# Minibinder mutations against the DNA-binding response regulator ColR

Target, ColR from Gammaproteobacteria: MQVADLVYDLDTLEVTREGRMLKLNPVGLKLLAVLMQKSPHVLRREILEEALWGDDCPDSDSLRSHVHQLRQVIDKPFGKPLLQTVHGVGYRLAEGRDGV

Starting minibinder: GLPYWKRTLELLKEYAKEAKDPYIKHRFLIFVMSLEEAEKKGEREAERFVRKNEKEIERLIREFLQ

Backbone model:
């Protein structure tokens, strides 16, 4: 899967951006996969929570925490953010859009 | 024999190796990684993970075998 310069190899679970290999935990990999599969669509938090945990979402802050962690890995070290917050709606992985 | 969570881990690894569809293989690989991380916290956590995710794992296996 690829969104802009972010590449996720589903056969190896390897994630790269600008030639750098990125390390994600299992929840991060699953979150990234769902966002990339639906890119550039905005996914509501309830949809993301169901995709990650099904009926057993741990608590209301778990998604926000994992989105923050994912941002630290895939966006923070790079110049162009891909993981966008659409306030009041949800999250999106997309190139060059202001979804803060 | 082996505990249920250990048998589940071995099965997930086997299906991850056999799967040809990258999307199916990826889902198996994530379960393997997750269960191995739970194991690092103790066998009780590994068992809890398997039981909590049993329906999703079963659904993935059915999708794979179809």
């Amino acid at each position: 899967m690829q969104v802009a310069d972010l590449v996720y190899d589903l056969d190896t679970l390897e994630v790269t951006r600008e030639g750098r290999m990125l390390k994600l935990n299992p929840v991060g990999l699953k979150l990234l996969a769902v966002l990339m599969q639906k890119s550039p669509h905005v996914l509501r938090r309830e949809i993301l929570e169901e995709a990650l945990w099904g009926d057993d979402c741990p608590d209301s802050d778990s998604l926000r925490s994992h989105v923050h962690q994912l941002r630290q890995v895939i966006d923070k070290p790079f110049g162009k953010p891909l993981l966008q917050t659409v306030h009041g709606v949800g999250y999106r992985l997309a190139e060059g859009r202001d979804g803060v | 024999g082996l505990p249920y969570w250990k048998r589940t881990l071995e099965l997930l690894k086997e299906y991850a190796k056999e799967a040809k569809d990258p999307y199916i293989k990826h889902r198996f690989l994530i379960f393997v990684m997750s269960l191995e991380e739970a194991e690092k916290k103790g066998e009780r956590e590994a068992e809890r993970f398997v039981r909590k995710n049993e329906k999703e794992i079963e659904r993935l296996i059915r999708e794979f075998l179809q």

All structures and binding outcomes described here were computed predictions, and none was measured.

## Trial 1: K25M/H26L

K25M/H26L replaced two neighboring polar residues in the binder's second helix with hydrophobic ones. The starting design could not be placed reliably on the target, so neither K25 nor H26 had known partners. The pair of mutations was predicted to weaken binding.

The variant could not be placed reliably either, which left no contacts to explain the result and no way to separate the two mutations. The starting design remained the parent sequence, the best so far and the basis for the next trial.

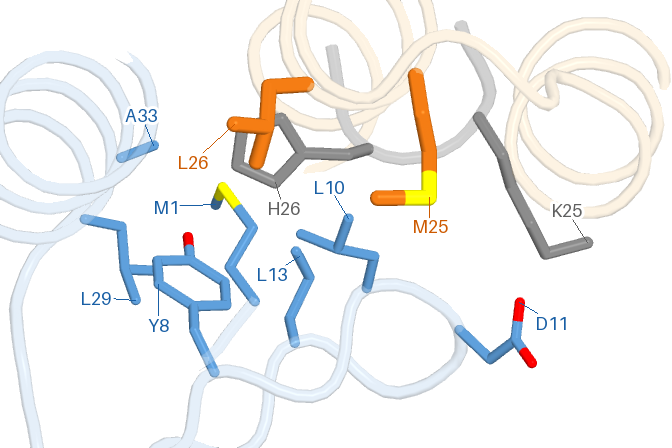
K25M/H26L near target residues including Y8, L10, D11 and L13, with old side chains in gray, new ones in orange and the target's residues in blue. Each close-up shows one of several predicted models, with close polar atoms joined by dashes; a bond that most other predictions lack is treated as absent in the text.

## Trial 2: Y23F

Y23F removed the hydroxyl from an aromatic ring in the binder's second helix. With the parent's position on the target still uncertain, no contacts could be assigned to Y23. Predicted affinity went up, and Y23F entered the parent sequence.

The binder now had a defined placement, with F23 resting against target M1, L10 and Q37. A hydroxyl is costly to bury without a hydrogen-bond partner, so the plain ring probably suited this partly hydrophobic patch better.

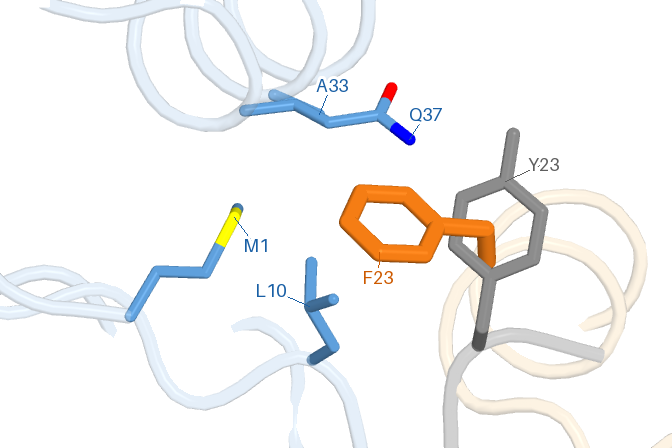
Y23F with target M1, L10, A33 and Q37.

## Trial 3: K52R

K52R exchanged one positive side chain for another in the binder's third helix, where K52 had no consistent partner on the target. In terms of predicted binding, the mutation left the binder on par with the parent sequence.

R52 found no consistent partner either, which was probably why the exchange mattered so little. Elsewhere, binder P22 lost its contact with target L10, at no evident cost. The mutation was not kept.

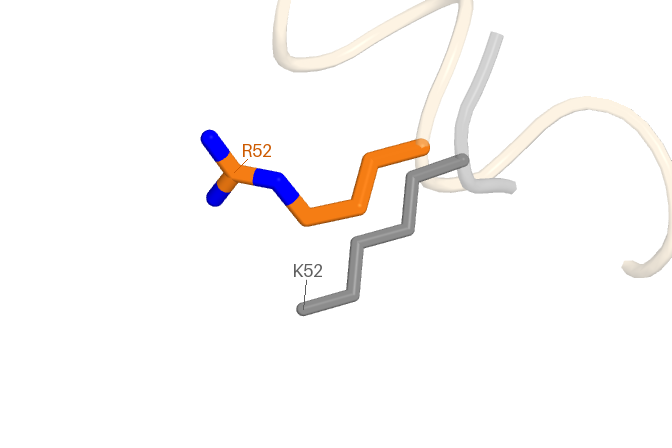
K52R, with no target residue close enough to be drawn.

## Trial 4: K25R/E56R

K25R/E56R put arginines into the binder's second and third helices. K25 had lain against target D11, and E56 had formed a salt bridge with target K30. In this variant, predicted recognition of the target improved over the parent sequence, and both mutations were carried forward.

R25 stayed against target D11 and added a salt bridge to it. R56 gave up the bridge to K30, but lay against target W53 and hydrogen-bonded to the backbone of target W53 and D56. Arginine's flat guanidinium group offers several hydrogen-bond donors, which plausibly suited both a carboxylate and exposed backbone carbonyls.

The surrounding interface shifted too. Binder H26 gained packing and a hydrogen bond with target Y8 while leaving target A33. Binder P22 lost contact with target L10, as did binder I30 with target P26. The gain could not be assigned to either mutation alone.

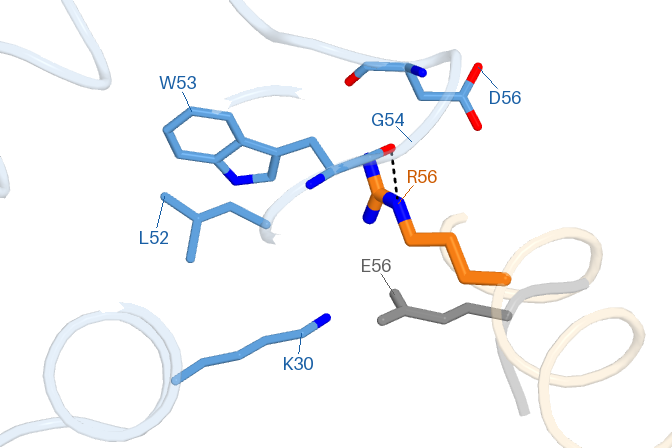
E56R with target K30, L52, W53, G54 and D56.

## Trial 5: K52R

K52R was tried on the updated parent sequence, in which binder K52, on the third helix, just grazed target D56. The binder with K52R was predicted to be a hit comparable to the parent.

R52 made no lasting contact with the target. The lysine's glancing contact had apparently been worth little, and the parent sequence stayed as it was.

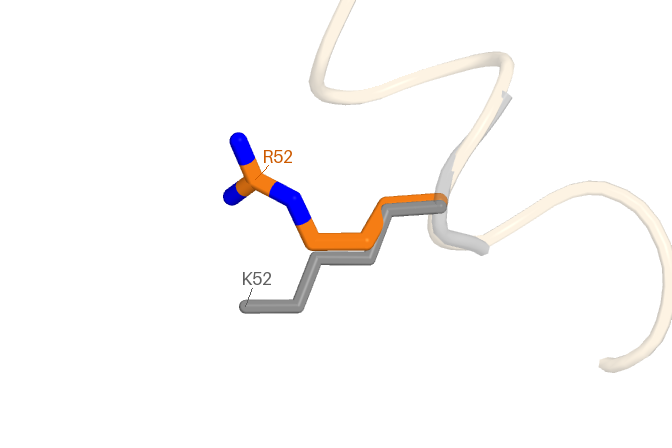
K52R, with no target residue within drawing range.

## Trial 6: L29I/R59I

L29I/R59I introduced isoleucines into the binder's second and third helices. Binder L29 had rested against target D11 and L13, while R59 had no regular contact with the target. The predicted effect was to weaken binding, and neither mutation was kept.

I29 touched the same two target residues and I59 had no regular partner, so the contacts did not explain the loss. Isoleucine branches close to the backbone and favors helices less than leucine or arginine, which might have mattered at either position.

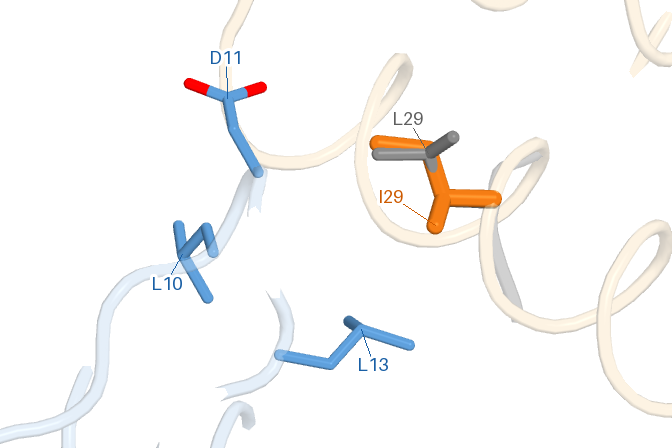
L29I with target L10, D11 and L13.

## Trial 7: R27D

R27D reversed a charge in the binder's second helix, where R27 had made no persistent contact with the target. Predicted affinity rose sharply, and R27D joined the parent sequence.

D27 formed a salt bridge with target K30, the lysine that binder E56 had once paired with. The mutation probably both removed a positive charge from that lysine's vicinity and supplied a complementary negative one. Binder R56 also moved a backbone hydrogen bond from target W53 to target L52. A residue without contacts of its own had turned out to be within reach of a useful partner.

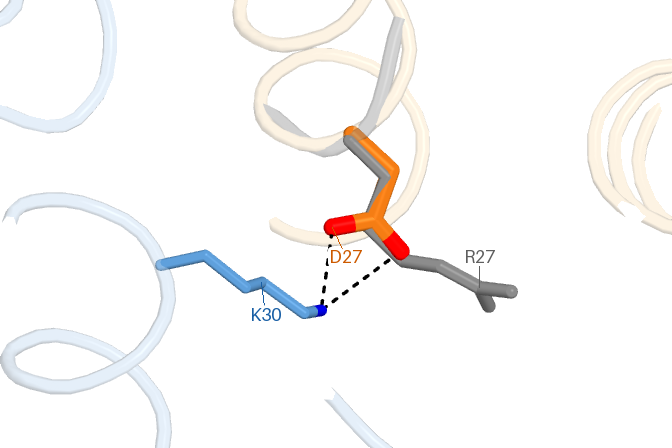
R27D with target K30.

## Trial 8: E45R

E45R reversed a charge in the binder's third helix, at a glutamate that did not regularly touch the target. In terms of modelled binding, the variant was level with the parent sequence.

R45 did not engage the target either. Unlike position 27, this site seemed to have no target charge near enough for the sign to matter. The mutation was dropped.

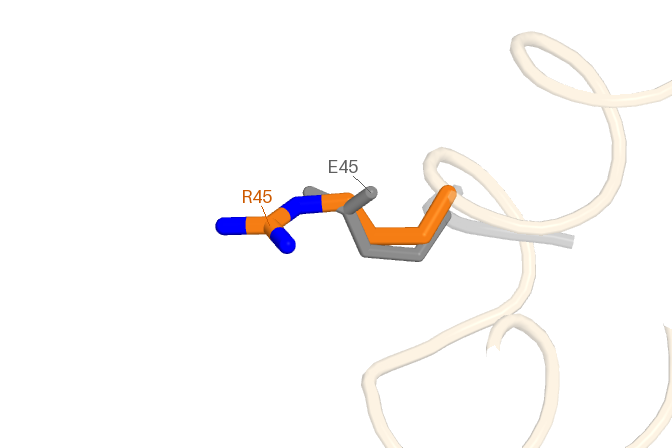
E45R, with no target residue near enough to be shown.

## Trial 9: K52R

K52R was next made in the parent sequence carrying R27D, where binder K52 again only brushed target D56. Predicted recognition of the target was about equal to that of the parent, and K52 was retained.

This time R52 did form a salt bridge with target D56. Ion pairs at the rim of an interface compete with water and restrict flexible side chains, which may explain why the added contact brought no clear benefit.

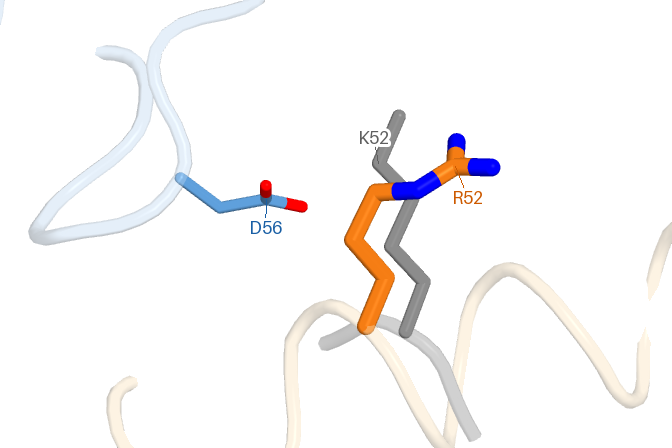
K52R with target D56.

## Trial 10: D27T

D27T placed a small, neutral polar residue in the binder's second helix, where D27 had formed the salt bridge with target K30. The binder with D27T was predicted to be a weaker hit than the parent sequence, so D27 stayed.

T27 still hydrogen-bonded to target K30, and binder H26 gained a contact with the same lysine, but these evidently did not replace the ion pair. Negative aspartate had now outperformed both positive arginine and neutral threonine, suggesting that the charge itself mattered.

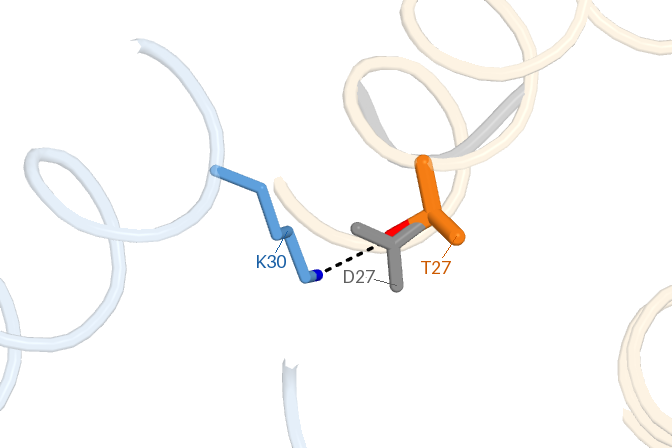
D27T with target K30.

## Trial 11: R25N

R25N shortened and neutralized the second-helix side chain that formed the binder's salt bridge with target D11. The predicted effect was to weaken binding greatly, and the mutation was discarded.

N25 made only marginal contact with target D11. Binder H26 picked up a contact with target K30, which did not make up for the loss. Asparagine probably lacked both the reach and the charge to hold the aspartate.

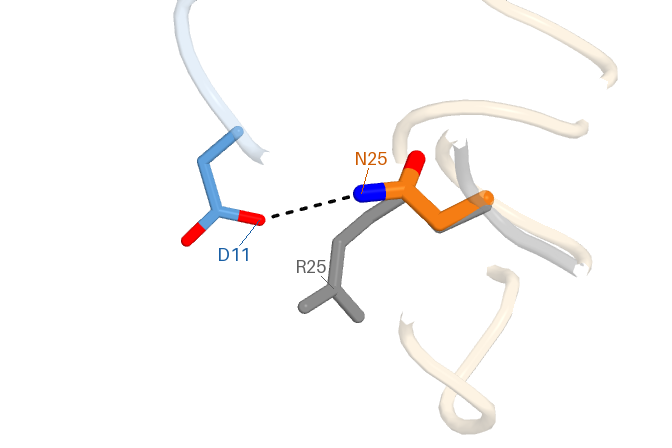
R25N with target D11.

## Trial 12: H26F

H26F replaced a polar ring in the binder's second helix with a larger, nonpolar one. H26 had hydrogen-bonded to target Y8 and nestled against target Y8 and L10. Predicted affinity fell steeply, and H26 was retained.

The variant could no longer be placed on the target with confidence, so no new contacts could be read. Phenylalanine cannot make histidine's hydrogen bond, and its extra bulk may have crowded the site. The earlier H26L also removed the polar ring and fared poorly, although it came together with K25M.

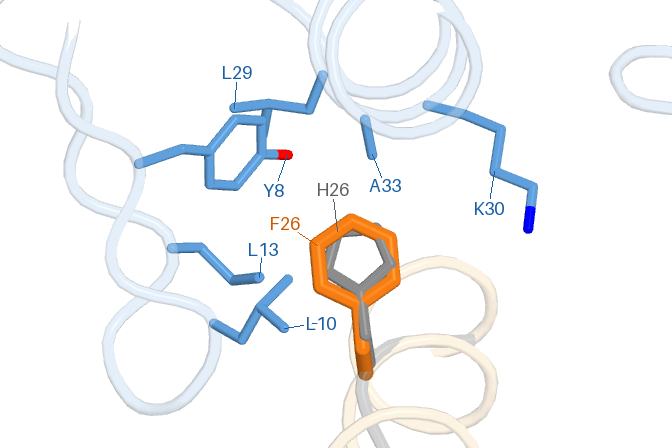
H26F with target Y8, L10, L13, L29, K30 and A33.

## Trial 13: S34M

S34M put a long hydrophobic side chain into the binder's second helix, where the small S34 had sat against target P26. In terms of predicted binding, it made the binder inferior to the parent sequence, and it was not kept.

M34 touched target V27 as well as P26, but binder L29 lost its contact with target D11. The larger side chain may have nudged the helix out of position, gaining a local contact at the expense of the fit farther along.

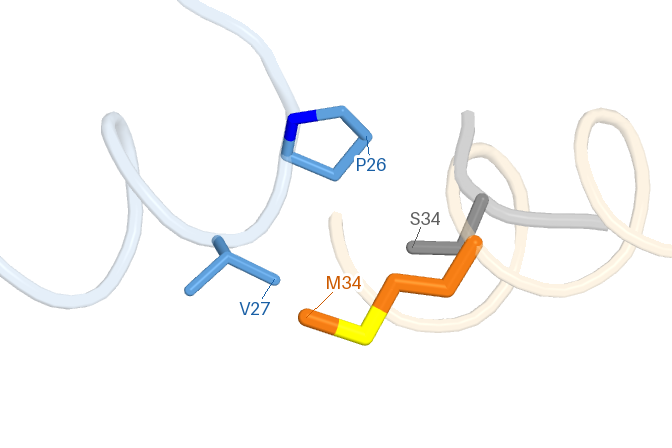
S34M with target P26 and V27.

## Trial 14: I30V

I30V trimmed one carbon from a second-helix residue that had lain against target L13 and L29. In the I30V variant, predicted recognition of the target was poorer than in the parent sequence, so I30 stayed.

V30 touched target P26 instead of the two leucines. Valine was probably too short to fill this hydrophobic patch, and the proline contact seemed an inadequate substitute.

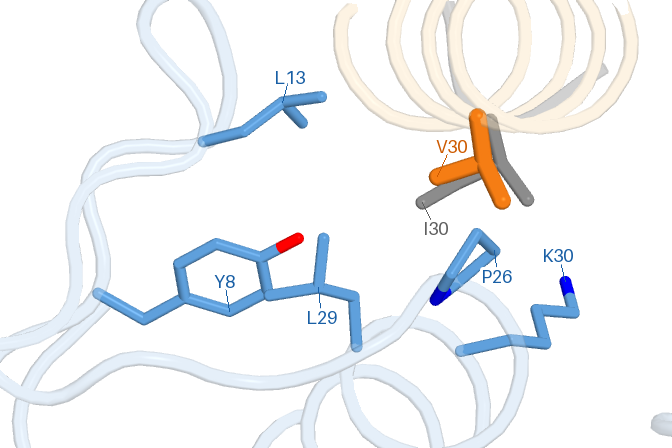
I30V with target Y8, L13, P26, L29 and K30.

## Trial 15: M33A/L35V

M33A/L35V made two side chains in the binder's second helix smaller. M33 had spread across target L13, P26 and L29, whereas L35 had no consistent partner on the target. The binder with M33A/L35V was predicted to be a stronger hit than the parent sequence, and both mutations were carried forward.

A33 kept only the contact with target P26, and V35 remained uninvolved, so the contacts did not account for the gain. Alanine might have stabilized the helix or let it sit closer to the target, but V35 could also have altered the binder's own packing. Neither mutation was tested alone.

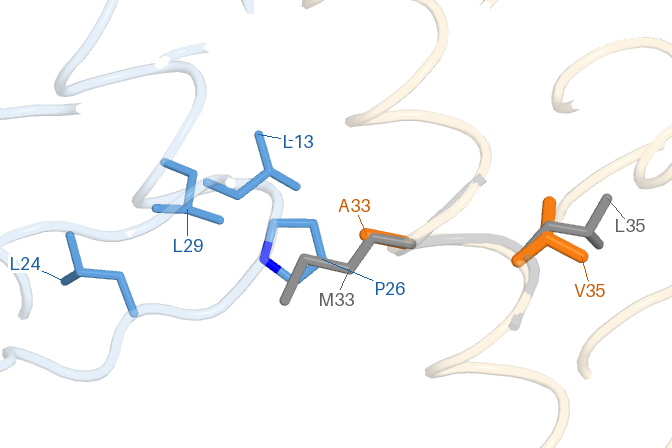
M33A/L35V with target L13, L24, P26 and L29.

## Trial 16: F23L/R25K

F23L/R25K made two conservative changes in the binder's second helix. F23 had rested against target L10 and Q37, and R25 had formed the salt bridge with target D11. Together the mutations were predicted to weaken binding, and neither was kept.

L23 still reached target Q37 but no longer L10, while K25 lay against target D11 without a salt bridge, as it had earlier. Either loss could have been responsible. Keeping one position hydrophobic and the other positive was apparently not enough.

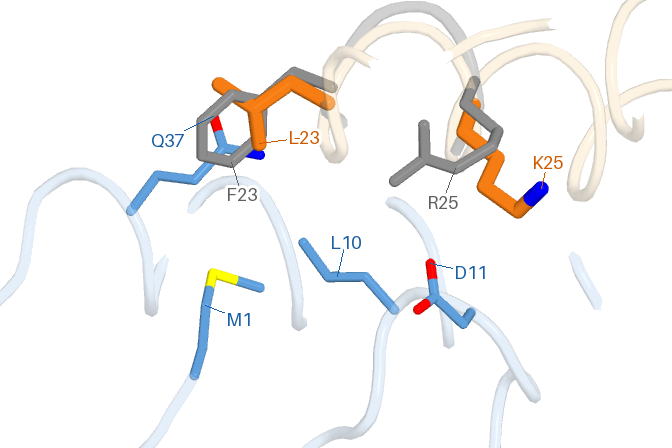
F23L/R25K with target M1, L10, D11 and Q37.

## The final design

The best design overall came from trial 15 and carried Y23F/K25R/R27D/M33A/L35V/E56R. It was predicted to bind far better than the starting design, with a confidently modelled interface.

Final minibinder: GLPYWKRTLELLKEYAKEAKDPFIRHDFLIFVASVEEAEKKGEREAERFVRKNEKRIERLIREFLQ

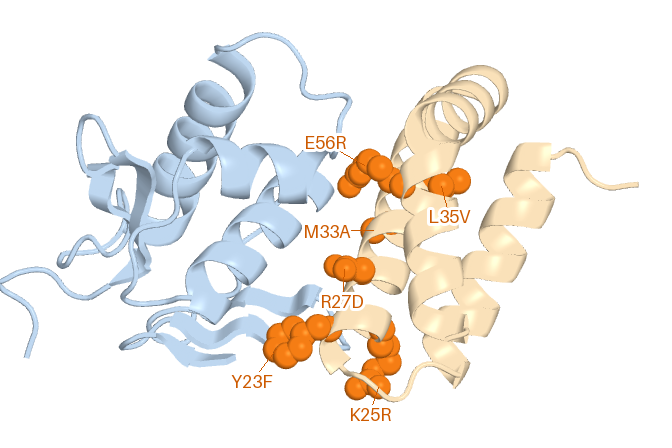
The whole final complex, with the target in pale blue, the binder in pale orange and the side chains that differ from the start as orange spheres.

## What the predictions favored against ColR

The binder's second helix carried most of the interface, and the predictions favored three polar anchors on it: R25 paired with target D11, H26 hydrogen-bonded to target Y8, and D27 paired with target K30. Among the nonpolar residues, they favored an aromatic ring without a hydroxyl at binder position 23, against target L10 and Q37, and isoleucine over valine at position 30, against target L29. Binder L29 rested on target D11 and L13, though it was never varied alone.

Near target P26, which binder A33 and E37 touched in the final model, small side chains seemed preferable at positions 33 and 34, with the evidence for 33 coming only from a double mutation. On the third helix, binder R56 lay against target W53 and hydrogen-bonded to the backbone of target L52. Binder R59 formed a salt bridge with target E50 in the final model, but the separate contribution of either arginine was not established.

The predictions argued most strongly against a short neutral residue at binder position 25, phenylalanine at 26 and a positive charge at 27. They also disfavored threonine at 27, valine at 30 and methionine at 34. Arginine at 45 or 52 made little predicted difference, even when it added a salt bridge.